User: I have a target and a starting binder, and I want to learn what makes a better design here.
Target, a MoaB/Mog domain-containing protein from bacteria: MPSAEIISIGSELLLGQIVDTNATWMAQRLTEIGVNLYRKSVVGDNKARMFDVINQALERSDIVICGGGLGPTQDDITREVIAKVTHRKLILDKDLLNTIDTMFRSRGFLMTKNNERQAYIPEGSVKIHNPNGTAPSFAVEDPRGVVFALPGVPFELKWLFSNEVTPYLKEKFTFLM
Starting design, a 63-residue minibinder: GMTLEEKEKRVKELEDEGFEKVFFYRAGKYKGEDEEKAYKEILEIAIEYNKIDEEYEEDIKNN

Structure prediction before any mutation:
């Protein structure tokens, strides 16, 4: 059975300002499909500390699920850190950019420079479709295992996990129920 | 208490409202005090969403 770790990213979670309900919910879903969850970690928005936690998780687990840090701000650095941990360039994906642009234009908005940051993903990532929001998710298939990046907003994360992550895991690990 | 169908509908309503609010929040629509207010509103939506979604899942498990 595959092993997993959950890494919750956000200073507000680290400082106890809000309760990390996403990690608890995902842990229950992973157990239900037969994935062995051995560790959950919380880390703030810091490049070096995030690198260390994610890199160590990838060295010991088949599945690493990162939640948070995918917004448009300068503190949203999960994309960059995962790219560095997996030794990949962070590249602008034109299909993701077009998807985000369409979402903005359909609502009468023009995409900002900050929002363009959300279309950057590690080169060669598996794109995880987010039809409801601008925070594209992705999976990086590394020789050590797979690293997921999901947004931290509960209703966004839960939708993506149920509709995209779970089917991906069941396809990759044929023994999952 | 809400029925199973009412919970399912309410969860969907909160998702739709939440996604819309998050979109405009990330787009930079809200400035200054309005930005802080919008962030708090997103948290409130997420809290209510989590509560009702959890009750819905529990109801399904018990049926």
């Amino acid at each position: 059975m595959p092993s997993a770790e959950i890494i919750s990213i956000g200073s507000e979670l680290l400082l106890g300002q809000i309760v990390d309900t996403n990690a608890t919910w995902m842990a229950q879903r992973l157990t239900e499909i037969g994935v062995n969850l051995y560790r959950k970690s919380v880390v703030g928005d810091n490049k070096a500390r995030m690198f260390d936690v994610i890199n160590q998780a990838l060295e010991r687990s088949d599945i690493v699920i990162c939640g948070g840090g995918l917004g448009p701000t300068q503190d949203d650095i999960t994309r960059e850190v995962i790219a560095k941990v997996t030794h990949r360039k962070l590249i602008l994906d034109k299909d993701l950019l077009n998807t985000i642009d369409t979402m903005f234009r359909s609502r009468g908005f023009l995409m900002t420079k900050n929002n363009e940051r959300q279309a950057y993903i590690p080169e060669g990532s598996v794109k995880i479709h987010n039809p409801n929001g601008t925070a594209p998710s992705f999976a990086v298939e590394d020789p050590r295992g797979v690293v997921f990046a999901l947004p931290g907003v509960p209703f966004e994360l839960k939708w993506l996990f149920s509709n995209e992550v779970t089917p991906y895991l069941k396809e990759k690990f044929t023994f999952l129920m | 208490g809400m029925t199973l169908e009412e919970k399912e509908k309410r969860v969907k309503e909160l998702e739709d409202e939440g996604f819309e609010k998050v979109f405009f929040y990330r787009a930079g629509k809200y400035k200054g005090e309005d930005e802080e207010k919008a962030y708090k509103e997103i948290l409130e939506i997420a809290i209510e969403y989590n509560k009702i979604d959890e009750e819905y899942e529990e109801d399904i498990k018990n049926n």
How does the starting design sit, and what kind of evidence do we have?

Advisor: Everything here is computed, not measured: the structures are models, and any effect on binding is a prediction. In the modelled complex, the binder's helix 1 does most of the work. F19 touches the target's N132, F155 and E156, V22 meets V153 and F155, F23 sits among M103, F104, R107 and T134, and F24 reaches R107 and F109. Charge frames this greasy strip: E20 pairs with the target's R107, and R26 pairs with E156, touches P72 and hydrogen-bonds to N115 through its backbone. Further along the binder, I45 and A46 meet F155 and P154, Y49 covers F155 and K158, N50 hydrogen-bonds to T21 and K158, and D53 and E57 pair with K158 and R29.

User: Take F19S/Y49I/E57W first. Is this variant predicted to be a stronger binder than the starting design, or a weaker one?

Advisor: A weaker one, by prediction, so the starting design remains the current lead. S19 gains a side-chain hydrogen bond to the backbone of the target's N132 but loses F155 and E156. I49 keeps F155 and drops K158, while W57 gives up the charge pair with R29 and finds no lasting partner. A likely factor is that small, polar serine covers the greasy F155 poorly, though the three substitutions can't be separated.

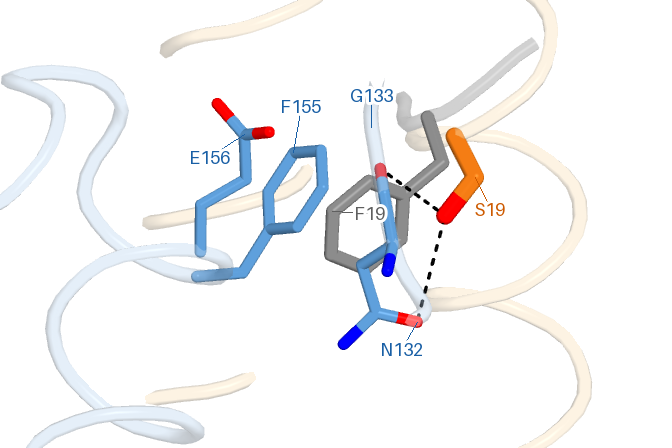
F19S beside the target's N132, G133, F155 and E156, with the old side chain gray, the new one orange and the target blue. Each close-up shows one of several predicted models, with close polar atoms joined by dashes; the discussion ignores those that don't recur across predictions.

User: Next, V22I/A46Q. Does the model favour or disfavour complex formation with this one?

Advisor: It is predicted to be disfavoured, and the lead stands. Both new side chains keep their old partners: I22 still meets the target's V153 and F155, and Q46 still meets P154. The changes are next door. F19 leaves F155 and E156 for R107 and G133, and R26 loses its backbone hydrogen bond to N115. The extra bulk of isoleucine may disturb a snug fit, but A46Q could equally be responsible.

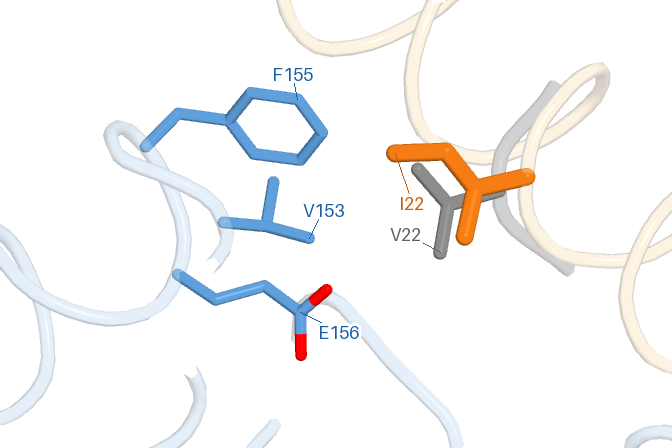
V22I beside the target's V153, F155 and E156.

User: What about Y49Q/D53T, both on helix 3? Does the variant leave predicted binding intact?

Advisor: No, it is predicted to impair binding badly, and it isn't carried forward. The model finds no dependable placement, so only the old contacts can guide us. Y49 covered the target's F155 and K158, and D53 paired with K158. Uncharged threonine cannot replace that pairing, which plausibly contributes to the loss.

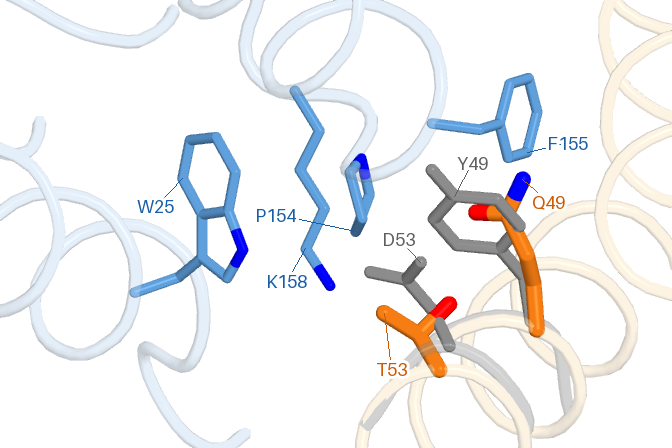
Y49Q and D53T laid onto the earlier design's pose, near the target's W25, P154, F155 and K158.

User: And K29F/N50Y, which puts an aromatic ring at each position: stronger or weaker than the current lead?

Advisor: Far weaker, as predicted, so the lead is unchanged. K29, in the loop after helix 1, had no settled contact to lose, whereas N50 hydrogen-bonded to the target's T21 and K158. Tyrosine is much bulkier than asparagine and may not fit there. The new pose is too uncertain to check this.

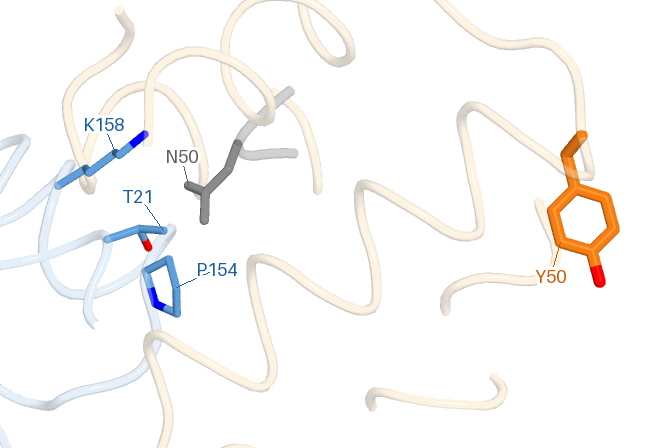
N50Y laid onto the earlier design's pose, near the target's T21, P154 and K158.

User: Consider E20I/F23M/A46K. Is complex formation favoured or disfavoured?

Advisor: Strongly disfavoured, according to the prediction, and the lead holds. E20 paired with the target's R107, F23 filled the space among M103, F104, R107 and T134, and A46 touched P154. Isoleucine has no charge to offer R107, which may be part of the problem. With three substitutions and no trustworthy pose, the blame can't be divided.

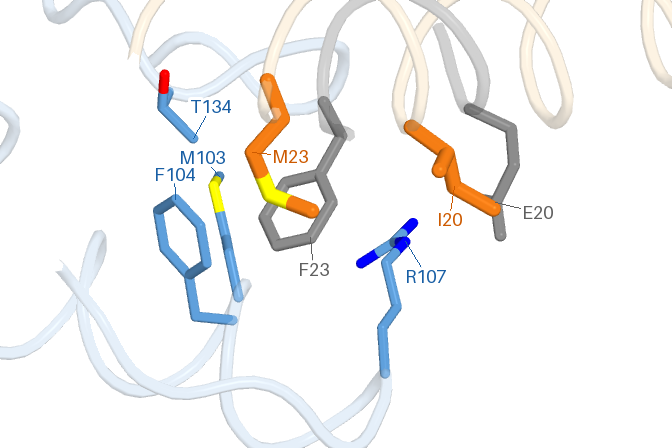
E20I and F23M near the target's M103, F104, R107 and T134.

User: Now F19Q/E20M/R26K, all on helix 1. Does predicted binding survive?

Advisor: No, the model expects a large loss, and the lead stays put. F19 loses its aromatic ring, E20 its negative charge, and R26 becomes another positive residue. Since lysine could still in principle pair with the target's E156, the clearer suspect is polar glutamine, a poor match for F155. That is only an inference, because the variant has no reliable modelled interface.

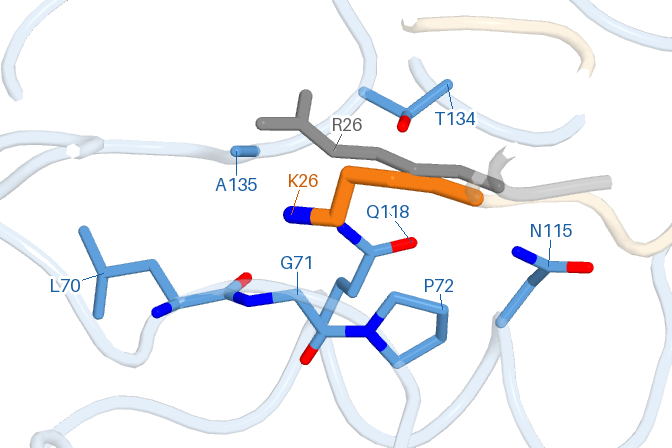
R26K laid onto the earlier design's pose, near the target's L70, G71, P72, N115, Q118, T134 and A135.

User: A46W/Y49D, then: is this predicted to be a stronger binder than the lead, or a weaker one?

Advisor: Much weaker, by prediction, and it is dropped. A46 is a small side chain against the target's P154, and tryptophan is far larger. Y49 lay over F155 and K158. Aspartate could attract K158's charge but offers nothing greasy to F155, a plausible reason for part of the loss. No firm pose emerges to show more.

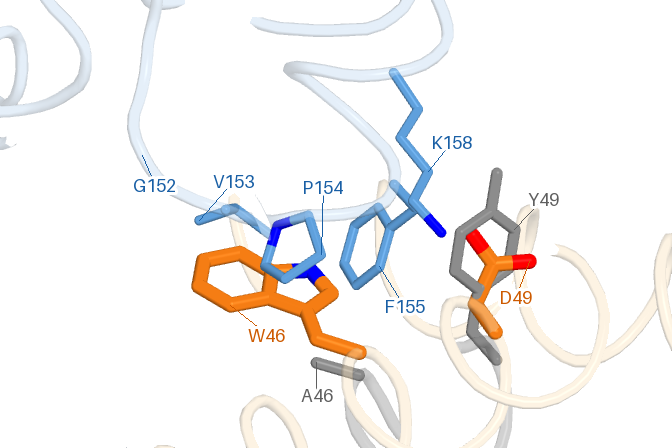
A46W and Y49D laid onto the earlier design's pose, near the target's G152, V153, P154, F155 and K158.

User: Try E15R/Y39K, which brings in two positive charges. Is complex formation favoured or disfavoured?

Advisor: Favoured, in the prediction, so E15R/Y39K becomes the current lead. E15 only grazed the target's F155, and R15 now rests firmly against it, perhaps because the longer side chain covers more of the ring. Y39 had a faint contact with E12, and K39 has no lasting one in this model. The gain belongs to the pair, not to either substitution alone.

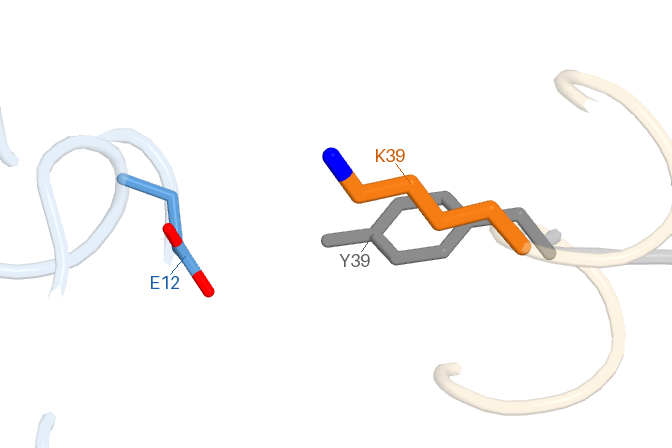
Y39K near the target's E12.

User: On that lead, G18V/R26S. Is predicted binding left intact?

Advisor: No, it is predicted to be severely impaired, and the lead remains E15R/Y39K. G18 lightly touched the target's F155. R26 contacted P72, paired with E156 and hydrogen-bonded to N115 through its backbone. Serine is short and uncharged, so it cannot replace the pairing with E156, a probable share of the damage. G18V may also matter, and the model gives no solid pose to tell.

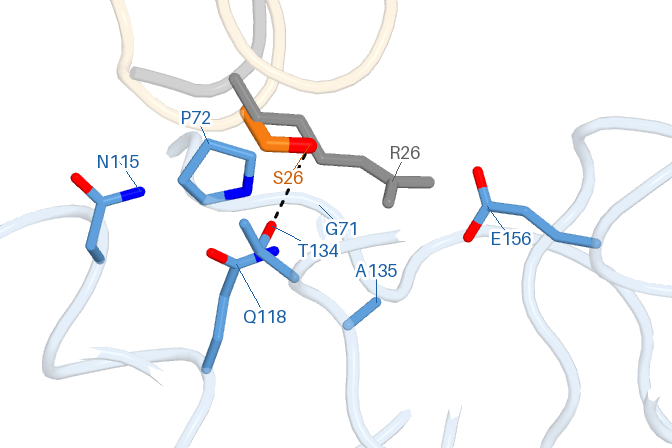
R26S near the target's G71, P72, N115, Q118, T134, A135 and E156.

User: How about V22T/F24M/R26E: a stronger predicted binder, or a weaker one?

Advisor: A weaker one, the model predicts, so it isn't kept. T22 has only slight contact with the target's F155 and E156, M24 keeps F109 but loses R107, and E26 keeps only P72. F19 also comes away from F155 and E156. Placing a negative glutamate where arginine paired with the negative E156 is a likely cost, though the other two changes may add to it.

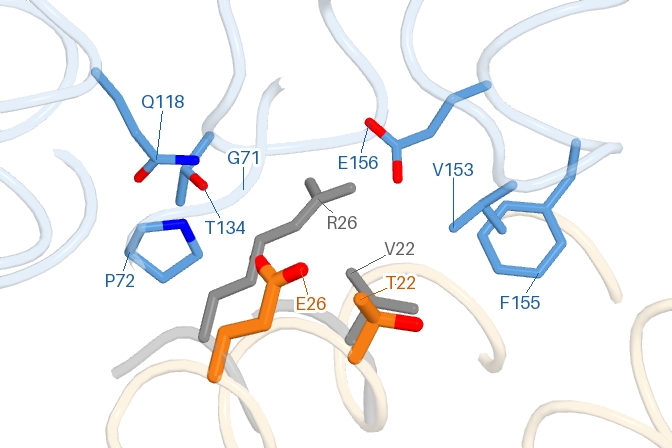
V22T and R26E near the target's G71, P72, Q118, T134, V153, F155 and E156.

User: F19Y/K29M next. Is complex formation favoured, disfavoured or unaffected?

Advisor: Essentially unaffected, as predicted, and the lead stays as it was. Y19 meets the same target residues as F19 did: N132, G133, F155 and E156. M29 keeps the contact with F109 that K29 has in this lead. Y49 does lose K158. Tyrosine is also aromatic and close to phenylalanine in size, which fits the small effect.

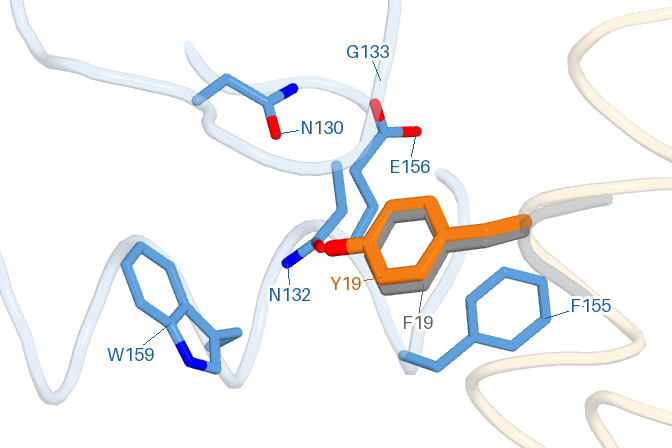
F19Y near the target's N130, N132, G133, F155, E156 and W159.

User: R26V/N50L swaps two polar residues for greasy ones. Does the variant leave predicted binding intact?

Advisor: No, binding is predicted to weaken, and the lead holds. V26 still touches the target's P72 but loses both N115 and E156. L50 trades its hydrogen bonds for contacts with I18, T21 and P154. Elsewhere F19 drops F155 and E156, and V22 drops V153. Valine cannot pair with E156's charge, which may explain some of this, but N50L isn't cleared.

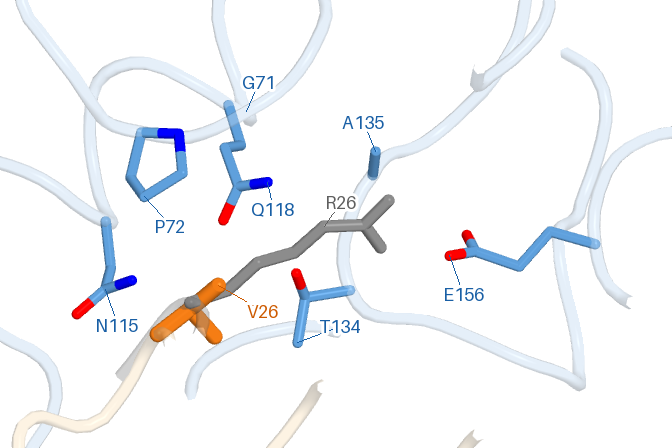
R26V near the target's G71, P72, N115, Q118, T134, A135 and E156.

User: F19L/E35R: stronger than the current lead, or weaker?

Advisor: Stronger, by prediction, so both substitutions join the lead. L19 keeps the target's N132 and F155 but releases G133 and E156. R35 just reaches T73, where E35 had no settled contact. Y49 gains P154, while E20 loses its pairing with R107. Leucine is still greasy enough to suit F155, but the contacts don't clearly explain the gain, and E35R may share in it.

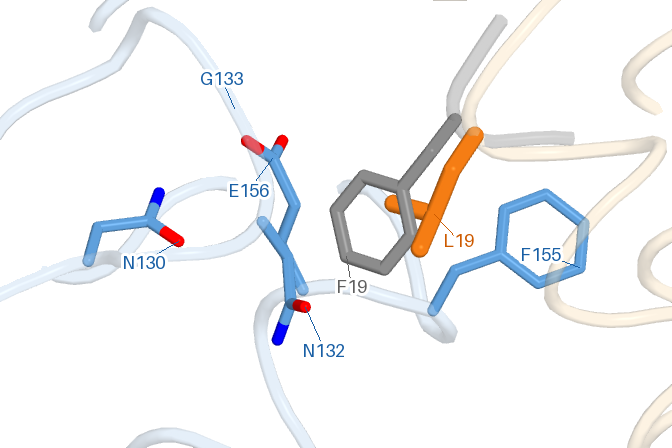
F19L near the target's N130, N132, G133, F155 and E156.

User: With those in place, V22S/F23M/D53N. Is complex formation favoured or disfavoured?

Advisor: Heavily disfavoured, in the prediction, and the lead is unchanged. V22 met the target's V153 and F155, F23 filled the space around M103, F104, R107 and T134, and D53 paired with K158. Polar serine is a poor match for V153 and F155, one likely contributor among three. The variant's own pose is too doubtful to interpret.

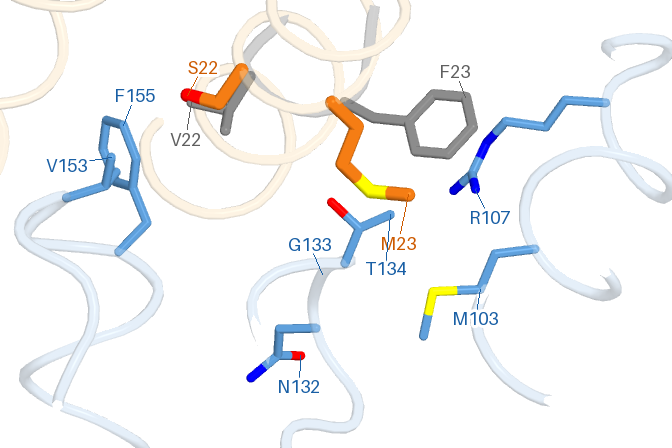
V22S and F23M laid onto the earlier design's pose, near the target's M103, R107, N132, G133, T134, V153 and F155.

User: What of A46P/E54Q? Is predicted binding left intact?

Advisor: No, the model predicts a large drop, and neither substitution is kept. The contacts don't account for its size. P46 touches the target's P154 and F155 just as A46 did, and position 54 meets nothing before or after. V22 does lose F155, and Y49 loses P154 and K158, yet R15 gains a hydrogen bond to N132, and F23 and K29 both reach F109.

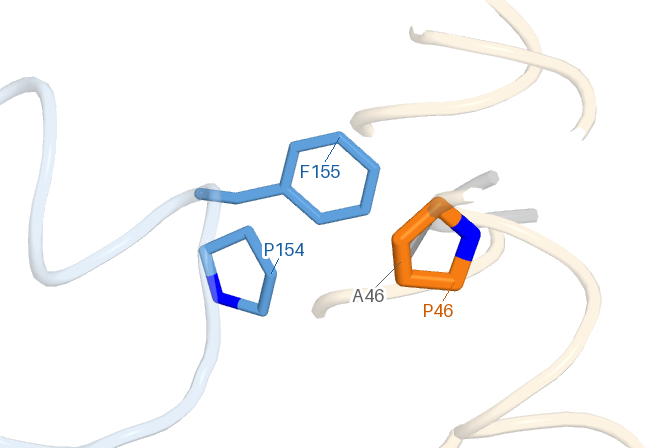
A46P near the target's P154 and F155.

User: L14H/N50G, then: a stronger predicted binder, or a weaker one?

Advisor: A far weaker one, as modelled, so the lead stays. L14 brushed the target's F155, and N50 hydrogen-bonded to T21 and K158. Histidine is more polar than leucine, so it may suit F155 less, while glycine leaves position 50 with no side chain at all. Without a dependable pose, the two effects can't be ranked.

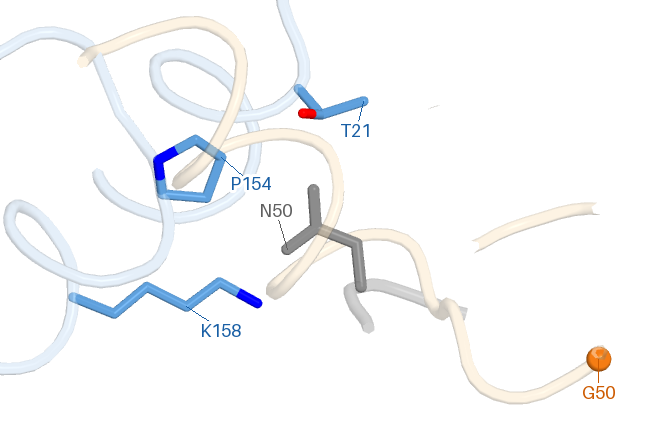
N50G laid onto the earlier design's pose, near the target's T21, P154 and K158.

User: And K31Q/A46P/N50Q, which brings proline back at 46 with different partners. Is complex formation favoured or disfavoured?

Advisor: Favoured, by prediction, and all three substitutions enter the lead. P46 keeps the target's F155 but loses P154, Q50 gives up the hydrogen bonds to T21 and K158, and residue 31 touches nothing before or after. E20 recovers its charge pair with R107, which may help offset those losses. A46P did badly beside E54Q, so its effect seems to depend on its companions, and none of the three earns sole credit.

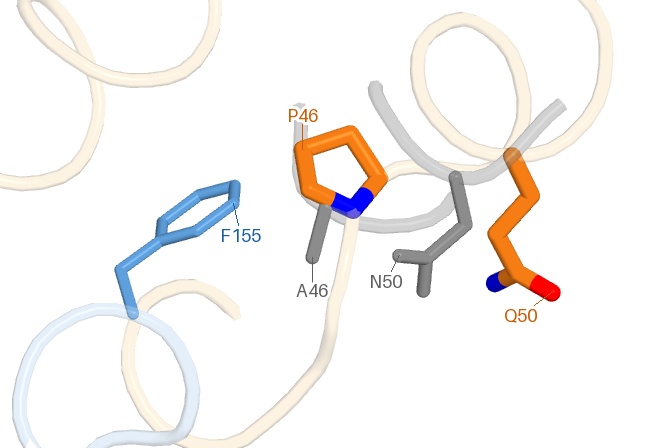
A46P and N50Q near the target's F155, with the old binder laid onto the new pose.

User: Where does that leave the design?

Advisor: This last lead is the best overall, and it is predicted to bind far more strongly than the starting design. It carries E15R, F19L, K31Q, E35R, Y39K, A46P and N50Q.
Final design: GMTLEEKEKRVKELRDEGLEKVFFYRAGKYQGEDREKAKKEILEIPIEYQKIDEEYEEDIKNN
In its modelled interface, K39 now pairs with the target's E12, a contact missing when Y39K first came in.

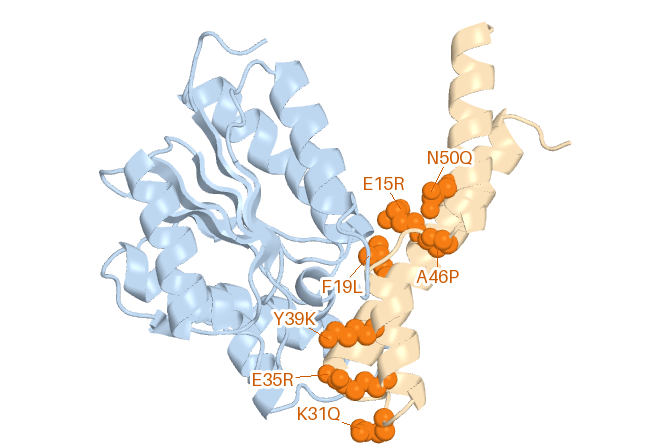
The whole final complex, with the target pale blue, the binder pale orange and the side chains that differ from the start as orange spheres.

User: So what does this target want from a binder?

Advisor: The predictions favor a greasy strip on helix 1, framed by charge. Position 19 needs a greasy side chain against the target's F155: leucine and tyrosine appear in variants that hold up, serine and glutamine in ones that don't. Keep valine at 22, since isoleucine, threonine and serine all came with losses, and phenylalanine at 23 and 24, where methionine did.

Keep arginine at 26, facing E156 and P72. Lysine, serine, glutamate and valine there all accompanied weaker predictions. An acid at 20 suits R107, and positive residues at 15 and 39 suit F155 and E12. On helix 3, keep tyrosine at 49 over F155, and aspartate at 53, even though its pairing with K158 is absent from the final interface.

Positions 46 and 50 are less settled. Proline at 46 went both ways, while glutamine, lysine and tryptophan only accompanied losses. At 50, glutamine is tolerated without the old hydrogen bonds, but tyrosine, leucine and glycine fared poorly. Above all, avoid polar residues against F155 and the loss of positive charge opposite E156. Most of these substitutions were tried in combination, so treat each lesson as a lead to test alone.